The starting design was a 78-residue helical minibinder aimed at a bacterial CENP-V/GFA domain-containing protein. It lay with its second helix across a surface made largely of target loops, while its first and third helices made contacts on either side. No binding was measured; every structure and effect described here came from computational prediction.

Target sequence: MYTASCLCAEIEIQITGPITDIIHCHCSKCRKSTGSAYATNGFVLKQDLLIVKGESLINSYCPNTHSSRHFCQNCASPLYNENSQDPMRVRIRLGMLDSDIAERPGSHNFVTSKANWDKFNDKLPHYKGQEPHRSEAPSAAECDR

Starting binder sequence: GLEEELAKVSPIYLAYTIRDVRKAIELTESPELIKRYEKLYLDMIEYARKRGIDLSKYMTPEEAEEERRFRRRLRRRQ

Backbone model:
Amino acid sequence: MYTASCLCAEIEIQITGPITDIIHCHCSKCRKSTGSAYATNGFVLKQDLLIVKGESLINSYCPNTHSSRHFCQNCASPLYNENSQDPMRVRIRLGMLDSDIAERPGSHNFVTSKANWDKFNDKLPHYKGQEPHRSEAPSAAECDR
Amino acid sequence: GLEEELAKVSPIYLAYTIRDVRKAIELTESPELIKRYEKLYLDMIEYARKRGIDLSKYMTPEEAEEERRFRRRLRRRQ
Repeated sequence: MYTASCLCAEIEIQITGPITDIIHCHCSKCRKSTGSAYATNGFVLKQDLLIVKGESLINSYCPNTHSSRHFCQNCASPLYNENSQDPMRVRIRLGMLDSDIAERPGSHNFVTSKANWDKFNDKLPHYKGQEPHRSEAPSAAECDR
Repeated sequence: GLEEELAKVSPIYLAYTIRDVRKAIELTESPELIKRYEKLYLDMIEYARKRGIDLSKYMTPEEAEEERRFRRRLRRRQ
């Protein structure tokens, strides 16, 4: 079991199952939504993400009819994203984790949109889009460039 | 219910969810959670079968064989 929280600690989350398909996403949407050179994202089953404190402080931005990006309305910390075509999983931002975890990132994705002021310092594979064993439905793609 | 939720899931995301539930069963030590995940797994497999969804389209041959072995093992326990 892992623990997570927003910057102001008014939202607390528990993750009771494994995190899968962890990647570093360099797409422009991930960079803008996290304010960083890339976002580190992973899937958890929705039933494994438990909001134990501060659920009323979670607000969302919905860029289209399928996608929602959830964040703390008090401190703006990004937490997780949802996709209405993939309703049984959530895509968490690993930056909210307070616990050390056993799982590790598998790749850098959308590297053609990488910030030019950031530098790779690992040997993970680089992909222009999603990693080879994963694709997303075109109408619900979280990242498209 | 579950069938109503699964009707919203595109076939590719159904395949990924099934794989992620299998990973959860393999990584979880709690017998209570394992039982919950196993029920979910089998319900999703049966849903795919009833709807004619070919999950192997979204897997490598190795992944598909792994899933078949897992299903066989799971049915012996159920």

Binder L6 and T17 rested on target M88, and V9 on target P87. Binder Y13 and Y16 reached the target's 133–137 loop, and binder D20 formed a salt bridge with target R89. Further along, binder A24 and L27 met target P18, while binder V21 and Y37 covered target L45. All mutations were in the binder, and each variant was compared with the parent, the best design up to that point.

The first variant, E5->M, replaced a first-helix glutamate that only grazed target P87. The complex was predicted to be much less stable. No reliable binding arrangement emerged, and so marginal a contact did not explain the loss.

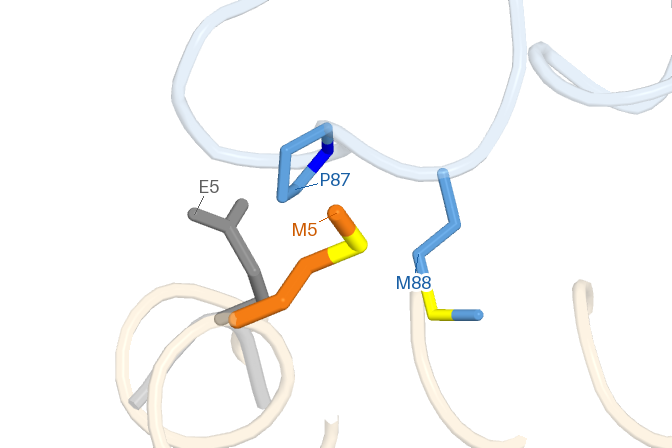
E5->M near target P87 and M88, with the old side chain gray, the new one orange and target residues blue. Only one of the repeated predictions is pictured each time, with dashes for its possible hydrogen bonds; the text counts only contacts that most of the models share.

V9->A shortened a loop residue that leaned on target P87. The binder was predicted to bind less strongly. Alanine still touched P87, now joined by binder K8, but binder L6 lost target M88. That lost nonpolar contact may have mattered more than the smaller side chain itself.

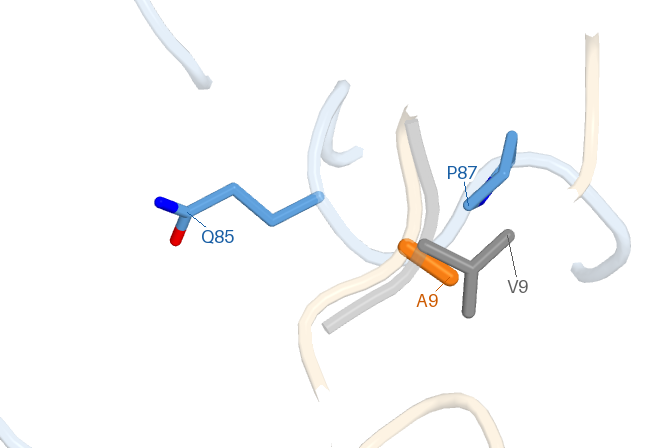
V9->A beside target Q85 and P87.

V9->N/Y16->H changed the same valine and a second-helix tyrosine that lay against target R134 and S135, hydrogen-bonding to the S135 backbone. In the model, the pair strongly disfavored binding. The binder found no dependable placement. Both mutations gave up nonpolar surface, but their effects could not be separated.

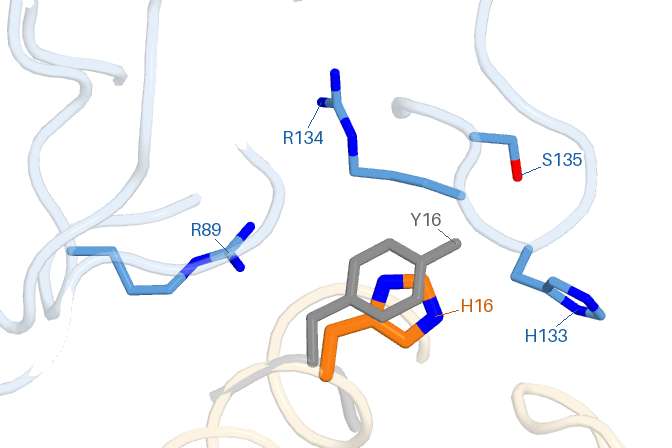
Y16->H laid onto the parent's pose, near target R89, H133, R134 and S135.

A24->M enlarged a second-helix alanine whose only partner was target P18. The mutation was predicted to favor complex formation. Methionine kept P18 and also reached target T20, V44 and L45. Its long, flexible side chain probably filled a mostly nonpolar space that a methyl group could not span. This variant became the parent.

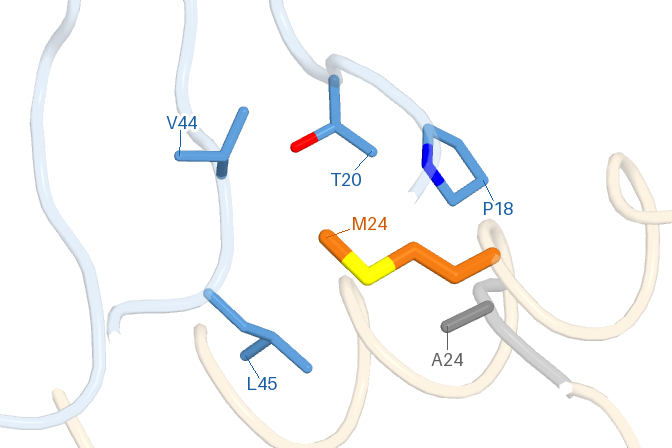
A24->M among target P18, T20, V44 and L45.

E5->M/S10->T altered the glutamate, now skimming target P87 and M88, and a loop serine whose backbone hydrogen-bonded to that of target Q85. The complex was expected to be about as stable as before. M5 settled on P87 and M88, and T10 kept the backbone bond while adding contact with Q85. These additions brought no clear gain, so the parent stayed. Still, methionine at position 5 was evidently tolerable in this setting.

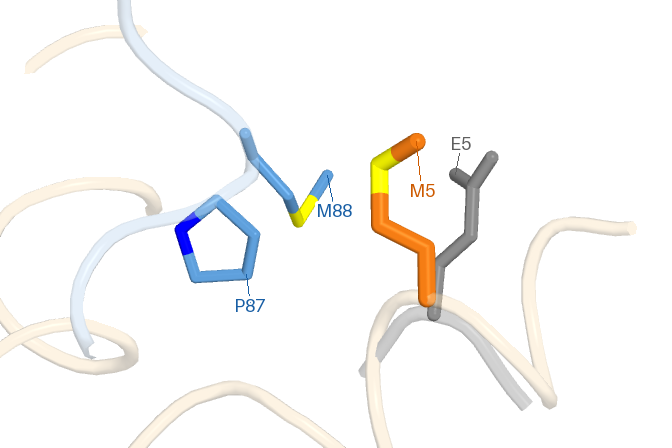
E5->M beside target P87 and M88.

Y13->N/D20->N changed two second-helix residues. Y13 lay on target Q85 and D86 and hydrogen-bonded to target N83 and the P138 backbone. D20 bonded to target T20 and paired with R89, though it sat near the like-charged target D21. Predicted binding was much weaker, with no trustworthy pose. Losing the ring, the salt bridge or both could have been responsible.

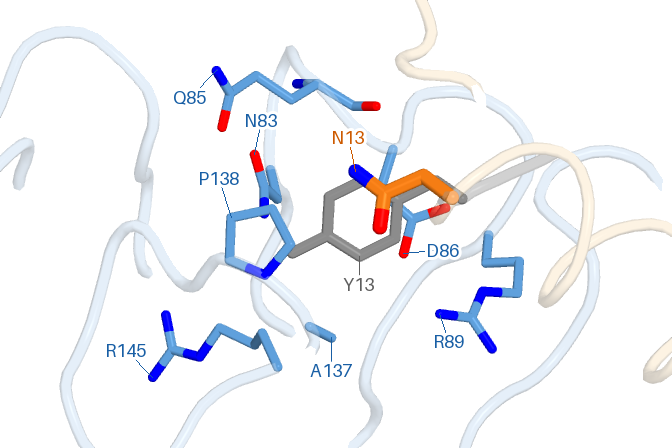
Y13->N laid onto the parent's pose, near target N83, Q85, D86 and P138.

D20->R/M24->V reversed the charge facing target R89 and shortened the methionine spanning target P18, T20, V44 and L45. The combination appeared in the model to disfavor binding heavily. No convincing complex formed. Arginine may have been repelled by R89, and valine probably lacked methionine's reach, though neither was tested alone.

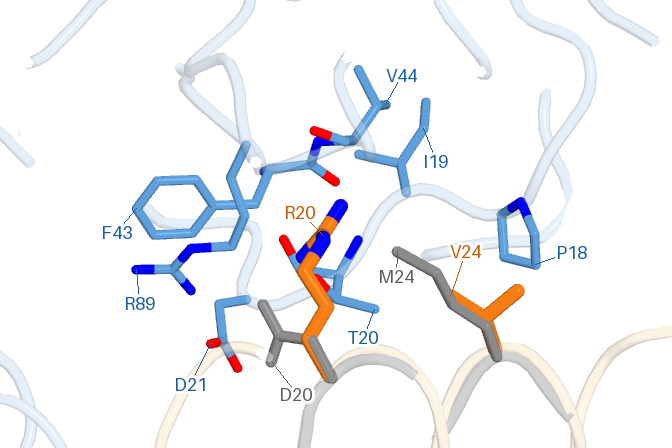
D20->R/M24->V laid onto the parent's pose, near target P18, T20, D21, V44 and R89.

I12->V/R36->P trimmed a second-helix isoleucine resting on target A137 and replaced a third-helix arginine that by now only brushed target Q47 and D48. The pair was predicted to disfavor complex formation sharply. Neither new residue held a steady contact. Binder Y16 gained target E136, but the hydrogen bonds from binder S10 to target Q85 and binder D20 to target T20 disappeared. Proline, which cannot donate a backbone hydrogen bond, may have distorted the helix, although the shorter valine could also have contributed.

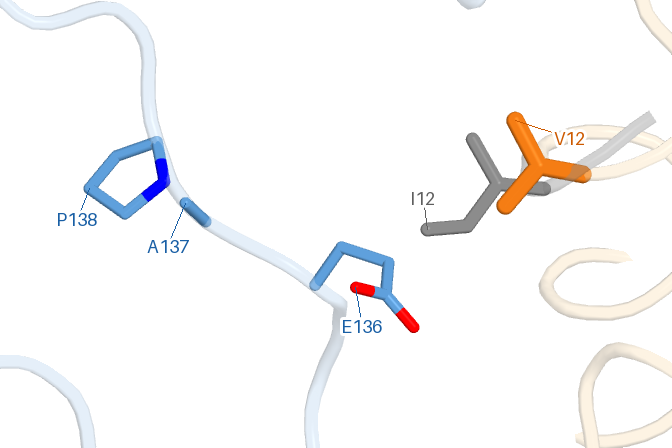
I12->V near target E136, A137 and P138.

Y13->V removed the tyrosine that engaged target N83, Q85, D86 and P138. The modelled complex was far less stable. Valine touched D86 and P138 but made neither of tyrosine's hydrogen bonds, and binder S10 let go of target Q85. This single mutation suggested that the site needed a long ring with a polar tip, consistent with the earlier variant containing N13.

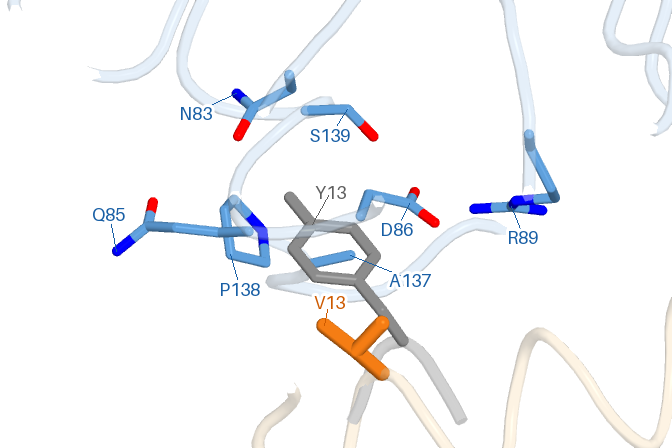
Y13->V among target N83, Q85, D86 and P138.

R19->V replaced a second-helix arginine whose only notable interaction in the parent was its closeness to the like-charged target R89. The binder was expected to bind less strongly. Valine had no lasting target partner, and the bond from binder S10 to target Q85 was lost. Any relief of repulsion was apparently outweighed. Arginine had paired with target D21 in the starting design, so some attraction may have persisted.

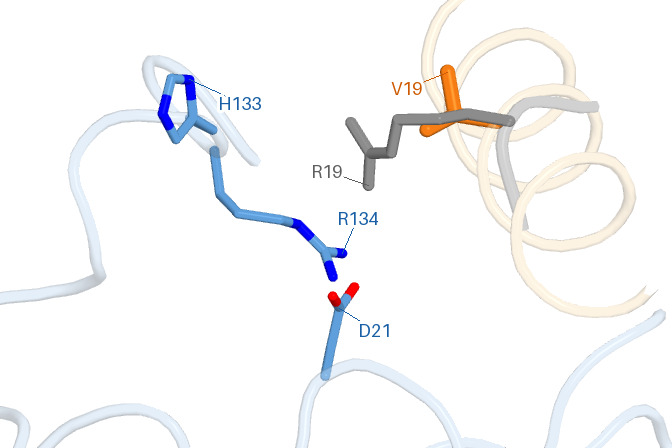
R19->V near target D21, H133 and R134.

V9->A was then tried in the M24 parent, where valine still rested on target P87. Taken on its own, it appeared neutral for predicted binding, and the parent was kept. Alanine held P87, binder K8 joined it, and binder L2 gained target M88. This time binder L6 kept its contact, which may explain why the same mutation fared differently in the two parents.

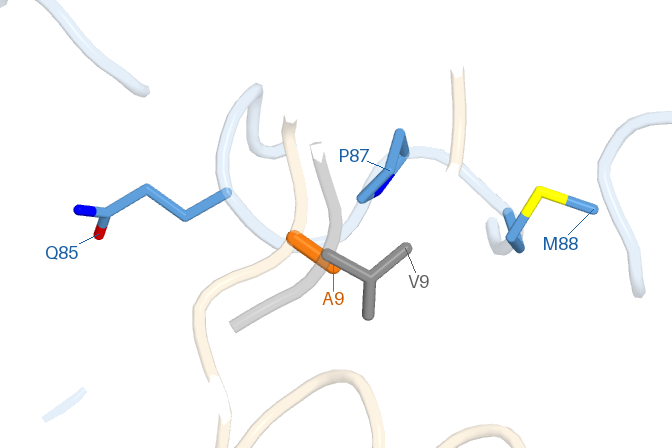
V9->A near target Q85, P87 and M88.

L6->I reshaped the first-helix leucine lying against target M88. It was predicted to disfavor complex formation. Isoleucine still met M88 and binder Y16 gained target E136, but binder S10 lost its bond to target Q85. Branching closer to the backbone may have shifted this end of the binder, so being equally hydrophobic was not enough.

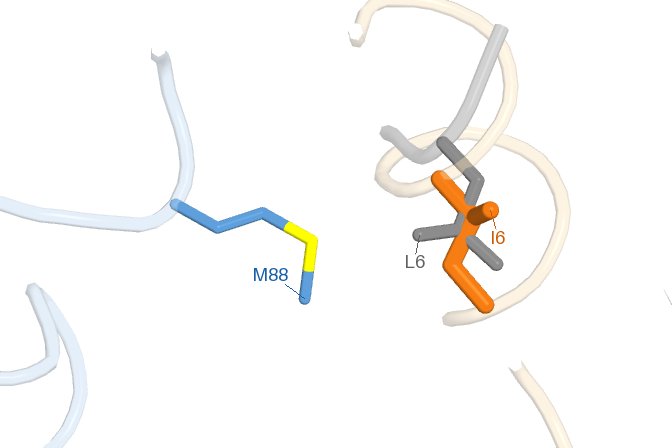
L6->I against target M88.

R19->E/R36->A removed two arginines, the first near target R89 and the second in slight contact with target Q47 and D48. The complex was predicted to be much less stable, and its geometry became uncertain. Glutamate might have attracted R89, but it also put negative charge near target D21. The share due to A36 remained unknown.

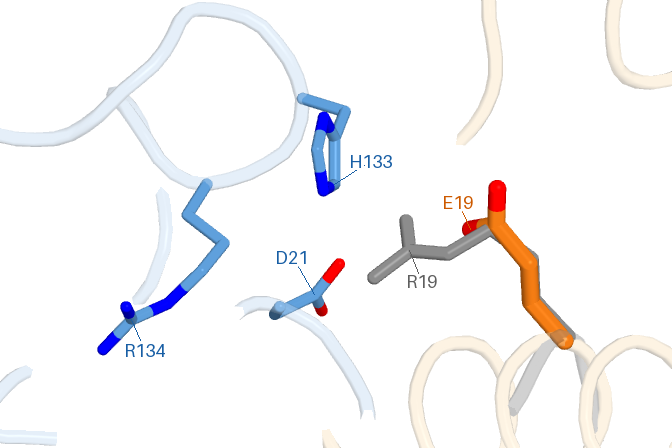
R19->E laid onto the parent's pose, near target D21, H133 and R134.

R19->A cut the arginine near target R89 back to a methyl group. Computed binding was much weaker. Alanine made no stable contact, and the bond from binder S10 to target Q85 again vanished. Since alanine suits helices well, the loss probably reflected arginine's missing charge or length, although the parent's contacts did not settle which.

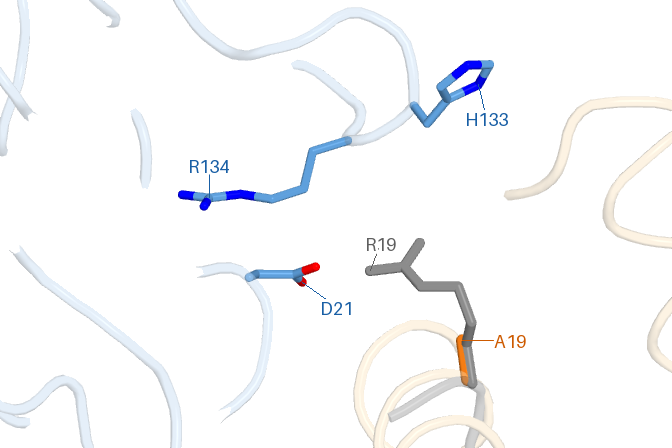
R19->A near target D21, H133 and R134.

D20->S/R51->N replaced the aspartate beside target T20, D21 and R89, together with a third-helix arginine that had no regular target contact. The pair appeared to favor binding in the model. Serine hydrogen-bonded to R89, while N51 stayed out of contact. Keeping a partner for R89 without repelling D21 was a plausible reason, though neither mutation was isolated. The bond from binder S10 to target Q85 was lost here too, so it was not indispensable. This variant became the parent, carrying M24 forward.

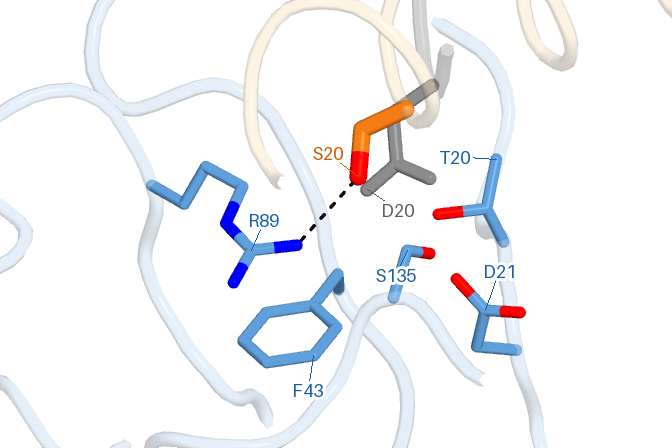
D20->S near target T20, D21, F43, R89 and S135.

L6->K/E63->D changed the leucine on target M88 and a fourth-helix glutamate resting on target H133. The pair was expected to disfavor complex formation. Lysine left M88, and aspartate scarcely reached H133. Binder I12, Y16 and T17 gained contacts with target P138, A137 and D86, respectively, but Y16 lost target S135 and binder K23 lost a salt bridge to target D21. A charge facing a nonpolar residue and a shortened side chain could each have unsettled the fit.

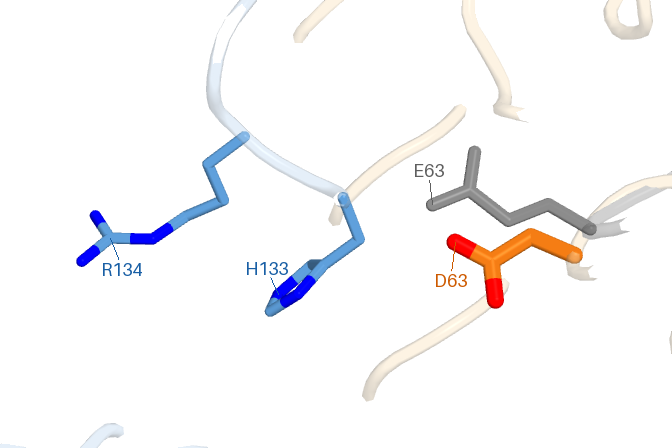
E63->D near target H133 and R134.

L42->E put a charge at a third-helix position with no consistent target contact. Predicted stability of the complex was essentially unchanged. Glutamate likewise stayed clear of the target, which probably explained the indifference, and the parent was retained.

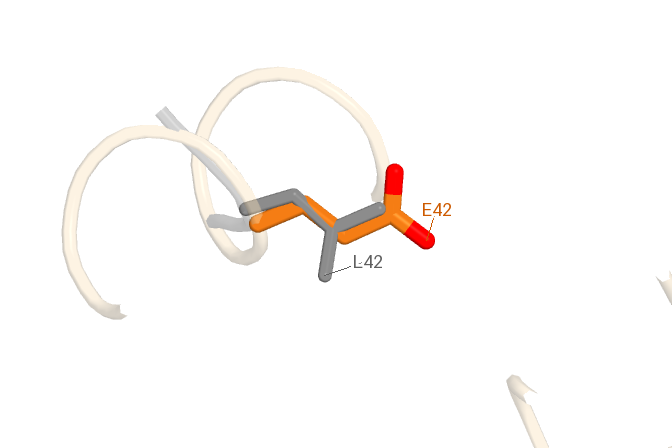
L42->E, with no target residue close enough to be drawn.

V21->F/Y37->M altered a second-helix valine on target L45 and a third-helix tyrosine that covered target P18 and L45 while hydrogen-bonding to D48. The binder was predicted to bind far less strongly. It had no well-defined position on the target. Phenylalanine may have crowded L45, and methionine could not replace the tyrosine hydroxyl; either or both might have mattered.

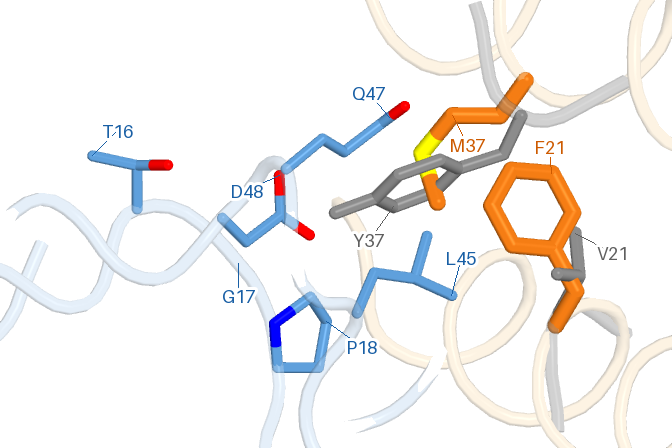
V21->F/Y37->M laid onto the parent's pose, near target P18, L45, Q47 and D48.

The best design overall therefore carried D20->S/A24->M/R51->N. Its interface was modelled with confidence, and its predicted binding was far better than that of the starting design.

Final binder sequence: GLEEELAKVSPIYLAYTIRSVRKMIELTESPELIKRYEKLYLDMIEYARKNGIDLSKYMTPEEAEEERRFRRRLRRRQ

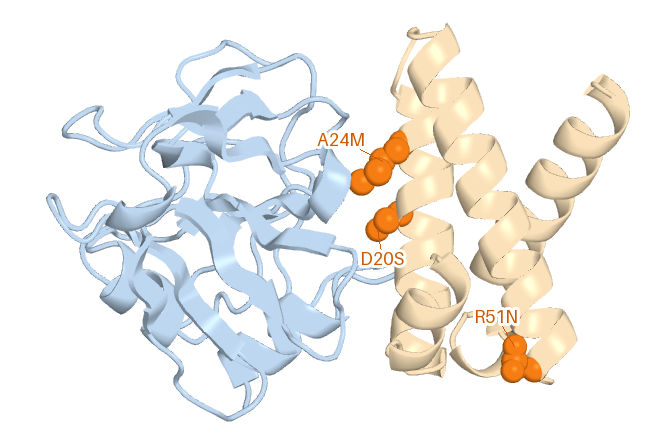
The whole final complex, with the target pale blue, the binder pale orange and the side chains that differ from the start as orange spheres.

For this target, the predictions favored nonpolar coverage of two patches. At target P18, V44 and L45, a long, flexible methionine at binder position 24 gave the clearest single gain, alongside V21, L27 and Y37, whose hydroxyl reached target D48. At target P87 and M88, leucine was preferred at binder position 6, supported by T17 and L40, while position 9 accepted valine or, depending on the parent, alanine.

Between these patches, the predictions favored tyrosine at binder position 13 for target N83, Q85 and D86, and the best design kept Y16 against target S135 and A137. Around the oppositely charged target D21 and R89, they favored retaining binder R19, with K23 pairing with D21. They also favored a small, neutral hydrogen-bonding residue at position 20, although serine was seen only together with N51. They argued against shrinking binder Y13, replacing R19 or swapping L6 for isoleucine. On the less certain evidence of paired mutations, they also discouraged positive charge at binder positions 6 and 20, bulk at 21, proline at 36 and loss of the tyrosines at 16 and 37.